Designing a minibinder against glutaredoxin

The target is a bacterial glutaredoxin.

Target sequence: MTLRITLYGRKECCLCDDMKKIVAQVISGIAAEVQEIDVDSLPDLQQQFGGEVPVLFINGRKAFKYRVEAKELKERIGKELRRGR

Starting binder sequence: MRELIRRFRRVLRRLRRELSRFKSEEAEDARELLDAAIIHIEEKGDIRRVRRQLRQLRRNLRFLVKSPEILRIADEHVDELFRIYEEVRRRQ

Computed backbone of the complex, before any changes:
């Protein structure tokens, strides 16, 4: 029952910065593993994600890209936590 | 900033029309990316950040779109976003 959030992004990315802020806001007080990955760090990631950043995965499933509202993220996290019970 | 966003949205509406004939995921992704970028620019409301935001939009667009014809259309519209920004900034 571990919440694992992975954000794929890149340096100097305003949309990425905003998504990080929303994630931090929503998971405040929740036990979660958060990983931020720079898609430009590896050729495979750059090829796979390219311009599709930011993109957020929750427990291995693609959940959102480009933008997310706090309410939507909360709802999706709730679904993922119920699934992992 | 209101004038800037109004003109940006007009460019987006034209882009949507021009890309509508392409029935590809790539065309849809390009529209989604530009929509997200303009909403973000409006939310920040800081004209001094807009140039960087447009540069980041162009970079992501060029990674996202492989089709030369779709890329040319989208890139031309980003060019117009830059021209609008520069015009509005000169009047500041």
């Amino acid at each position: 029952m571990t919440l694992r959030i992975t954000l794929y992004g890149r340096k100097e990315c305003c949309l990425c910065d905003d998504m990080k802020k929303i994630v931090a806001q929503v998971i405040s007080g929740i036990a979660a593993e958060v990983q931020e990955i720079d898609v430009d760090s590896l050729p495979d990631l750059q090829q796979q994600f390219g311009g599709e950043v930011p993109v957020l995965f929750i427990n291995g499933r693609k959940a959102f890209k480009y933008r997310v509202e706090a309410k939507e993220l909360k709802e999706r996290i709730g679904k993922e936590l119920r699934r992992g019970r | 900033m209101r004038e800037l966003i109004r003109r940006f949205r007009r460019v987006l509406r034209r882009l949507r029309r021009e890309l509508s004939r392409f029935k590809s995921e790539e065309a849809e992704d390009a529209r989604e990316l530009l929509d997200a970028a303009i909403i973000h620019i409006e939310e920040k409301g800081d004209i001094r950040r807009v140039r960087r935001q447009l540069r980041q939009l162009r970079r992501n667009l060029r990674f996202l779109v492989k089709s030369p014809e779709i890329l040319r259309i989208a890139d031309e519209h980003v060019d117009e976003l830059f021209r609008i920004y520069e015009e509005v900034r000169r009047r500041q």

All structures and outcomes described here are a model's predictions, untested by experiment.

Step 1. What do the binder changes H40L, Q56Y, F63N and L64W do together? Prediction: the modelled interface deteriorates. Originally, binder H40 hydrogen-bonds to target D18 and binder Q56 to the backbone of target E12 and C14, while binder F63 and L64 rest against target G50 and G51. The variant cannot be placed reliably, so no single cause emerges, and the starting design remains the running best.

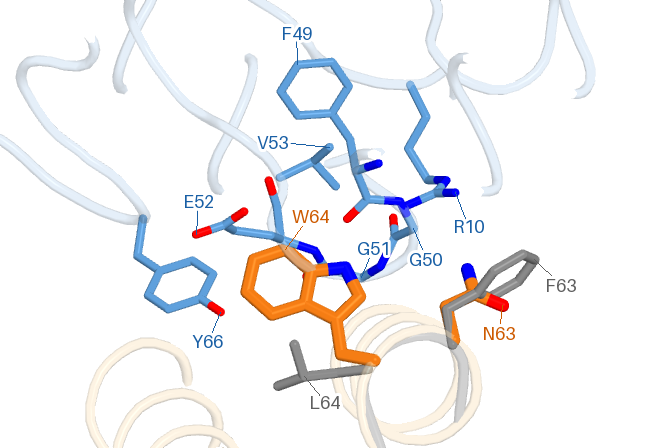
L64W and F63N overlaid on the earlier pose near target G50 and G51, with old side chains gray, new ones orange and target residues blue. In every panel, a dashed line is a polar contact in that particular model; the text counts only contacts that most of the models share.

Step 2. What about L33M alone? Prediction: it is expected to hurt and is dropped. Binder L33, on helix 2, lies against target Y66. Flexible methionine may fit that ring less well, though the variant's placement is uncertain.

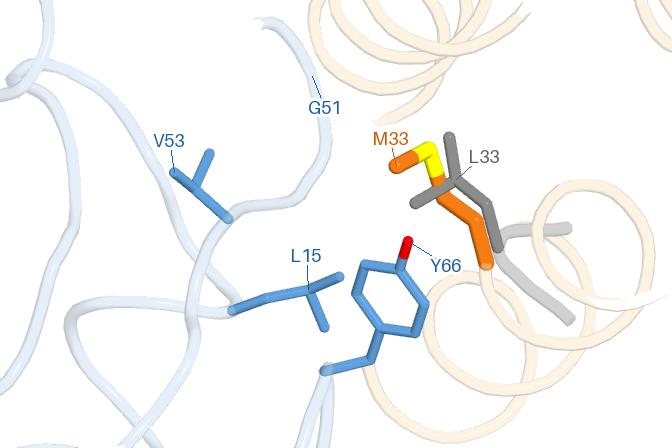
L33M beside target L15 and Y66.

Step 3. How do D29V, R52S and R59A fare? Prediction: they are expected to reduce affinity and are discarded. Valine cannot keep binder D29's salt bridge to target K65, nor alanine R59's side-chain hydrogen bonding near target E12. Binder R52 had no consistent partner. Without a dependable pose, these losses are only possible causes.

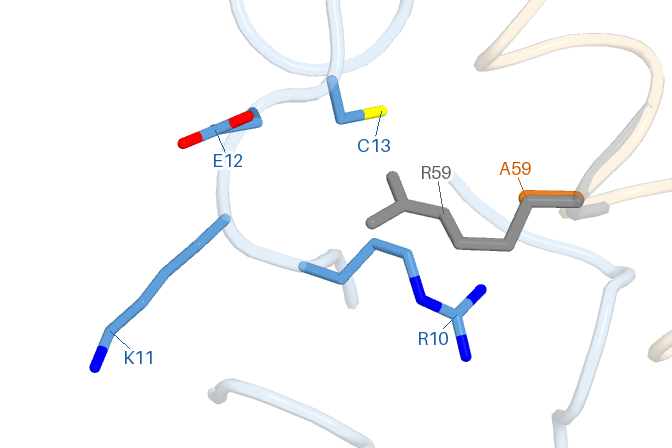
R59A overlaid on the earlier pose near target R10 and E12.

Step 4. What follows from D29A, L33F, E43K and R59K? Prediction: the modelled interface deteriorates, and the running best stands. The binder gives up the acids that pair with target K65 and R67, which may explain why no clear pose emerges.

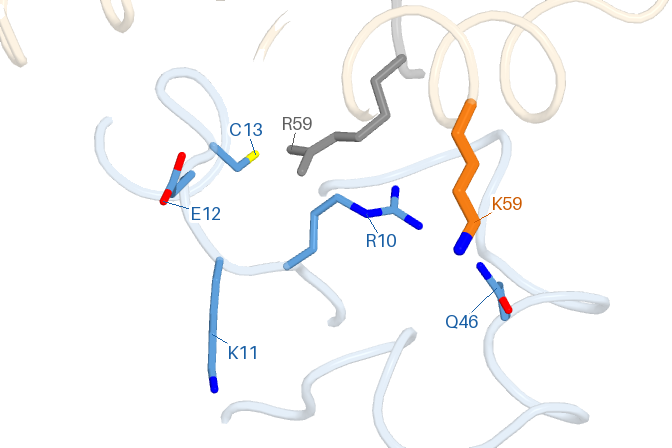
R59K near target R10 and E12.

Step 5. What does N60H do on helix 3? Prediction: the modelled interface improves, giving a new running best. Asparagine hydrogen-bonded to target R10; histidine instead nestles against target G51 and V53 and bonds to their backbone. Its polar ring plausibly suits this exposed loop. Binder E25 also gains a salt bridge to target K65 as binder E32 loses one.

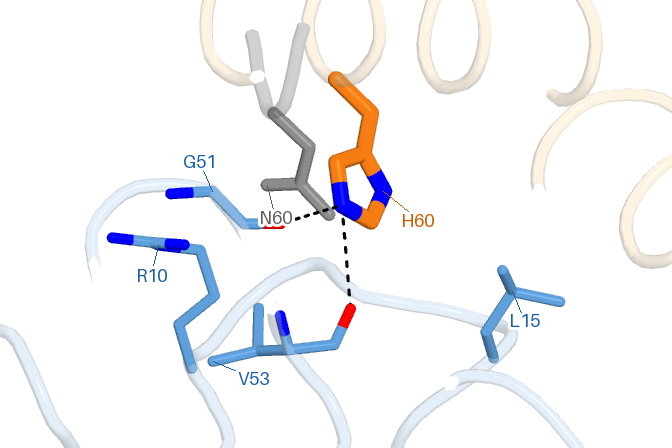
N60H among target R10, G51 and V53.

Step 6. With H60 in place, what does L64V bring? Prediction: it is expected to hurt badly and is rejected. Binder L64 covers target G51 and E52. Shorter valine may fail to reach them, but its position is unresolved.

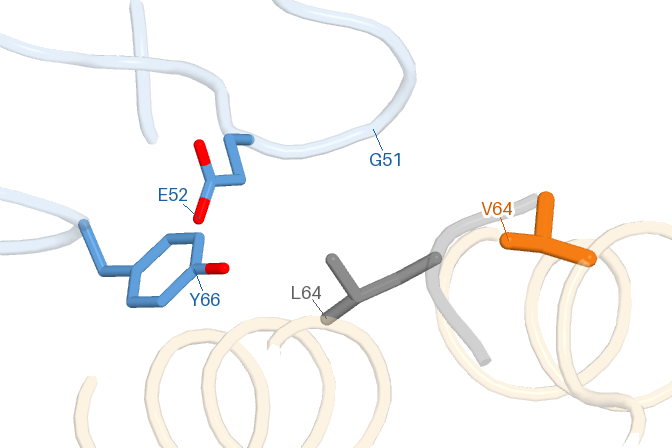
L64V overlaid on the earlier pose beside target G51 and E52.

Step 7. What about E25L, L33I, H40W and E43R, all on helix 2? Prediction: the modelled interface deteriorates sharply, and none is kept. Binder E25 and E43 paired with target K65 and R67, and binder H40 bonded to target D18. Lost charge pairing and tryptophan's bulk are possible causes, with no trustworthy pose to separate them.

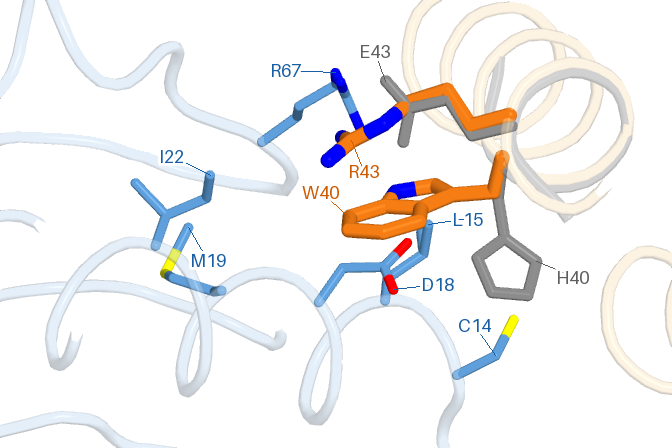
H40W and E43R overlaid on the earlier pose near target D18 and R67.

Step 8. How does the binder take D29S, H40I, Q56W and F63W? Prediction: affinity is expected to fall steeply, so the running best stays. The variant finds no settled placement. Losing binder D29's bridge to target K65 and binder H40's bond to target D18 may contribute, as may the large tryptophans.

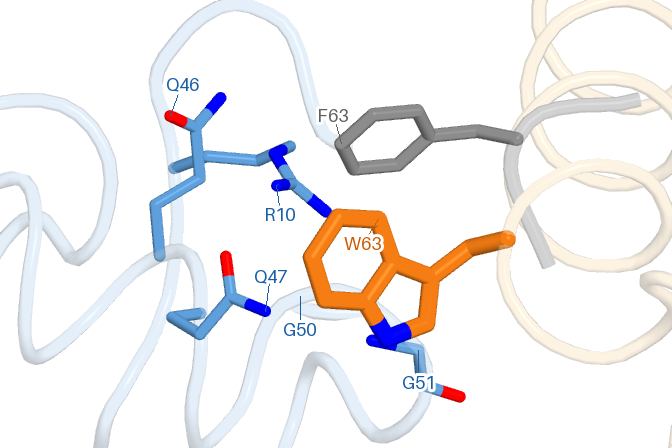
F63W near target R10, Q46 and G50.

Step 9. What comes of E32F, A37G and K44I? Prediction: they are expected to hurt greatly and are set aside. Binder E32 leaned on target Y66, and binder A37 grazed target L15. Glycine might loosen helix 2, but the pose is too uncertain to say.

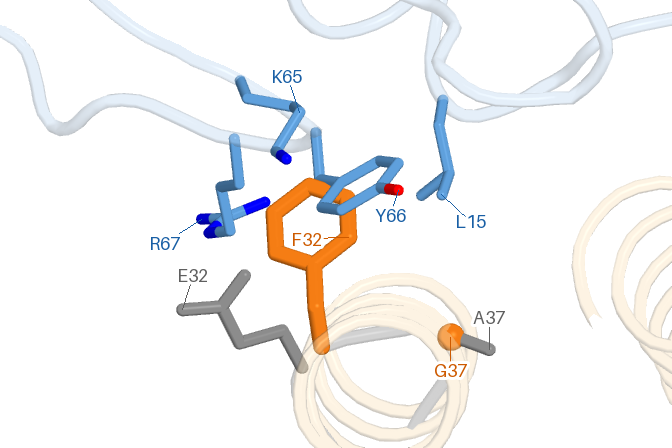
E32F and A37G overlaid on the earlier pose near target L15 and Y66.

Step 10. Does R49D, in a binder loop, matter? Prediction: the modelled interface is essentially unchanged, and the change is not adopted. Neither side chain consistently reaches the target, which may explain why reversing the charge does so little.

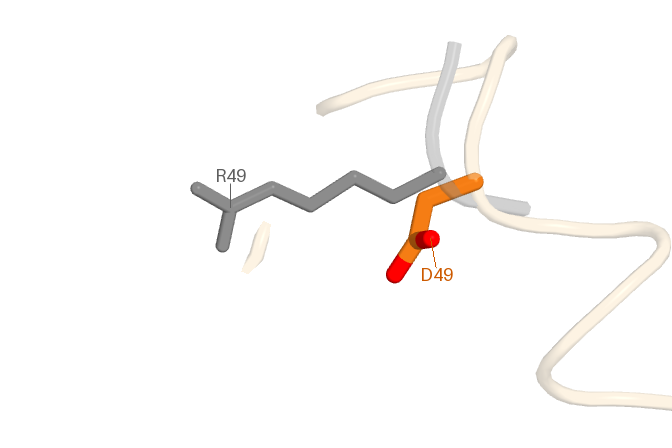
R49D, with no target residue close enough to show.

Step 11. What does adding a hydroxyl through F63Y do? Prediction: it is expected to reduce affinity, so F63 stays. Either ring lies against target R10. Elsewhere, binder E25 loses its bridge to target K65 and binder H60 its bond to target G51, perhaps outweighing new backbone bonds from binder Q56.

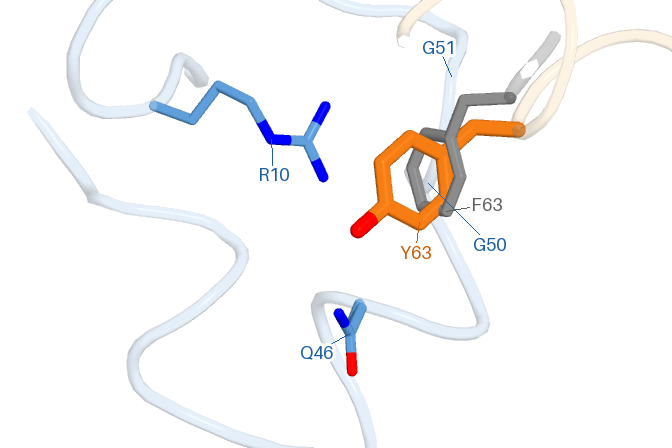
F63Y beside target R10 and G50.

Step 12. And if F63Y comes with A36I, A37V and H40T? Prediction: the modelled interface deteriorates, and the set is dropped. Binder I36 extends beyond target L15 to Y66 and R67, while binder V37 still only brushes that leucine. Threonine loses binder H40's hydrogen bond to target D18, a plausible cost, though F63Y is unfavorable even alone.

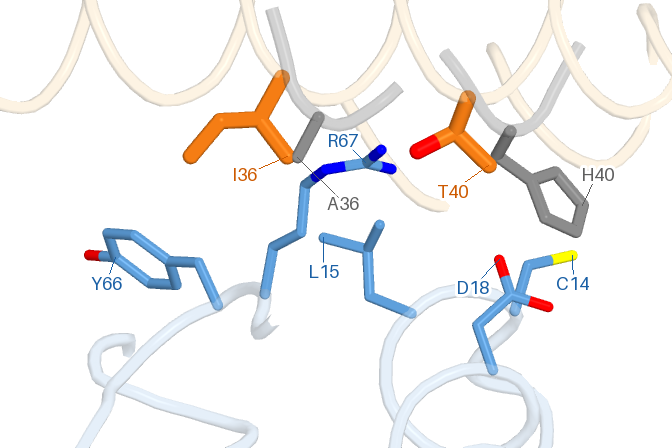
A36I and H40T near target L15, D18, Y66 and R67.

Step 13. What is the effect of E26D, R31A and F63A? Prediction: they are expected to hurt and are not retained. Binder positions 26 and 31 make no lasting target contact. Alanine at 63 gives up the ring's packing against target R10, a likely but unisolated cause.

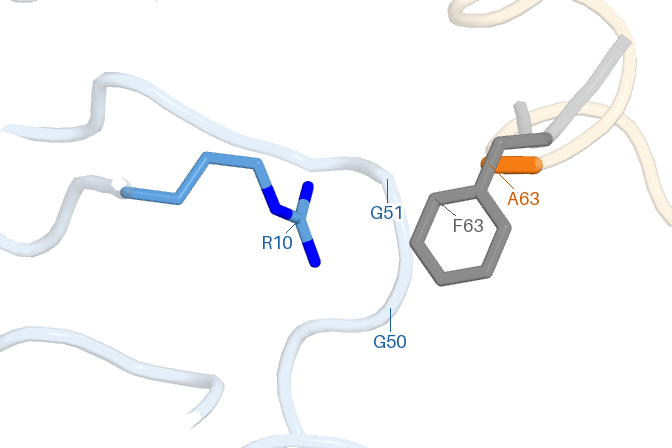
F63A near target R10 and G51.

Step 14. What happens when R49D joins R52E and Q53N? Prediction: the trio is expected to enhance affinity and enters the running best. Binder N53 lightly meets target C14, and binder Q56 gains backbone bonds to target E12 and C14, although binder H60 loses its backbone bonds. Less positive charge may ease the approach to target R10 and K11, but R49D alone made little difference.

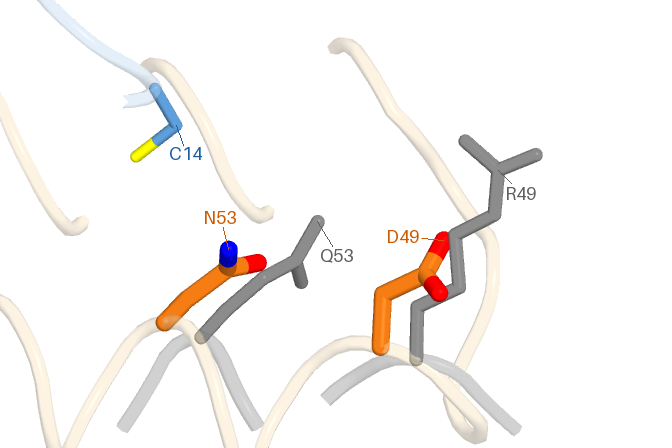
Q53N and R49D near target C14.

Step 15. How do L34I, S67F, L71K and H77Y fare? Prediction: the modelled interface improves, and all are carried forward. None has a steady target partner before or after, so direct contacts do not explain the gain. The binder shifts, bringing its A36 against target Y66, its D49 against target C14 and its Q56 to the backbone of target V53.

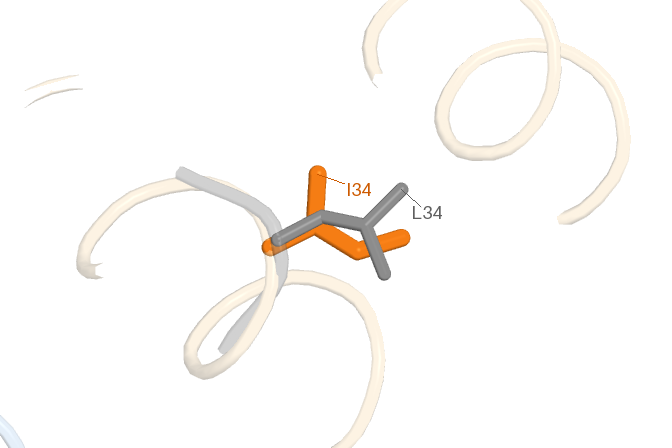
L34I, with no target residue near enough to draw.

Step 16. What do A36I, E43R, D49R and H60N do? Prediction: they are expected to reduce affinity greatly and are rejected. Binder R43 loses the salt bridge to target R67, and binder R49 only skims target C14. Binder N60 trades histidine's bonds to target G51 and Y66 for the V53 backbone. The pose shifts, possibly in part because arginine at 43 repels target R67.

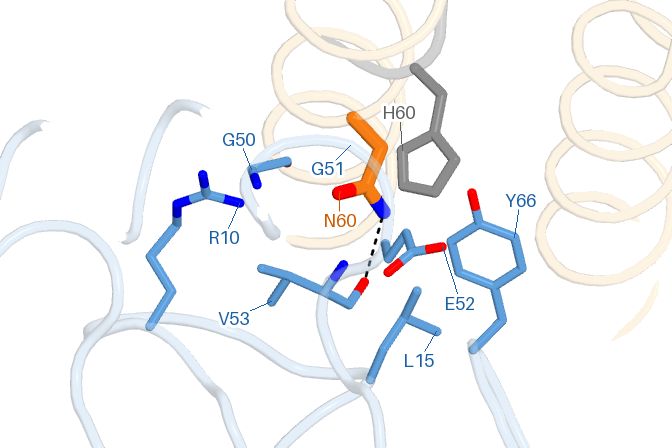
H60N near target G51, V53 and Y66, with the old binder overlaid on the new pose.

Step 17. What does A37L do on helix 2? Prediction: it is expected to help and joins the running best. Alanine scarcely reached target L15, whereas leucine sits against it, probably burying more hydrophobic surface. Binder N53 also settles onto target C14 and L15 and bonds to the C14 backbone.

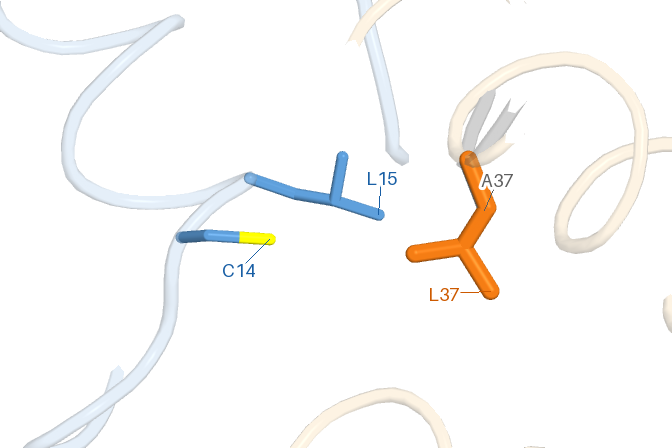
A37L beside target C14 and L15.

Step 18. What about A36P, E52R and H60Q? Prediction: the modelled interface deteriorates, leaving the running best unchanged. Binder E52 had formed a salt bridge with target R10; arginine puts a like charge there, despite pairing with target D40. Binder Q60 keeps the backbone bond to target G51, and binder P36 keeps its packing but may distort helix 2. Repulsion or helix strain could be responsible.

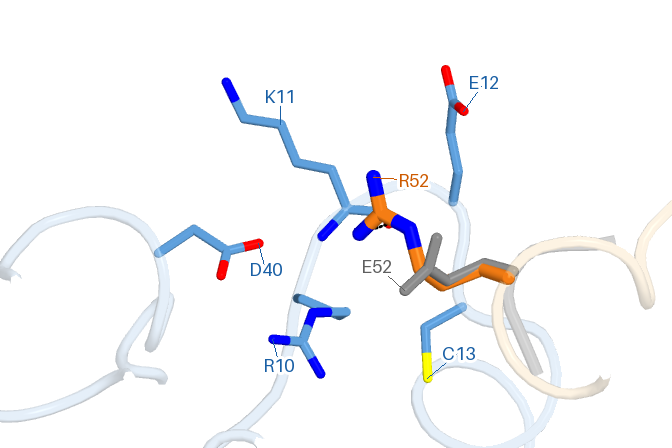
E52R near target R10, E12 and D40.

The best design overall comes from step 17 and is predicted to be far better than the start. It carries L34I, A37L, R49D, R52E, Q53N, N60H, S67F, L71K and H77Y.

Final binder sequence: MRELIRRFRRVLRRLRRELSRFKSEEAEDARELIDALIIHIEEKGDIRDVRENLRQLRRHLRFLVKFPEIKRIADEYVDELFRIYEEVRRRQ

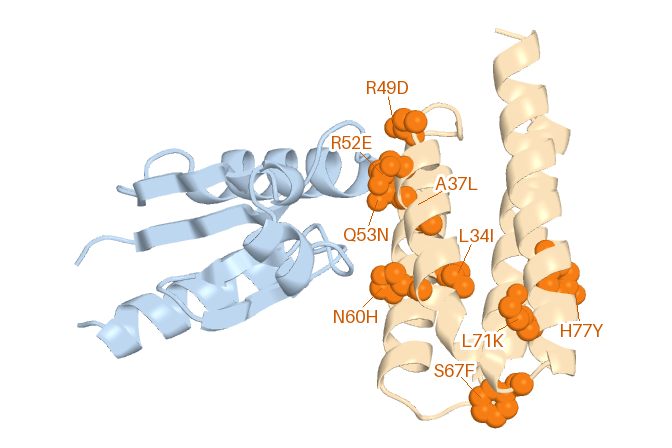
The final complex, with the target pale blue, the binder pale orange and side chains that differ from the start as orange spheres.

What does this target want from a binder? On helix 2, the predictions favor acids at D29, E32 and E43 facing target K65 and R67. Between them, nonpolar L33, A36, L37 and I39 cover target L15, Y66 and R67, and binder H40 hydrogen-bonds to target D18. On helix 3, they favor acidic binder E52 opposite target R10, with polar N53, Q56 and H60 bonding to the target backbone at C14, G51 and V53. Only the gains from binder L37 and H60 are isolated by single changes.

The predictions also favor keeping binder L33, F63 and L64, where even conservative single changes hurt, although the latter two make no steady contact in the final pose. Less certainly, since these changes came in groups, they argue against removing the helix 2 acids, replacing H40, placing positive charge beside target R10 or R67, and putting glycine or proline into helix 2.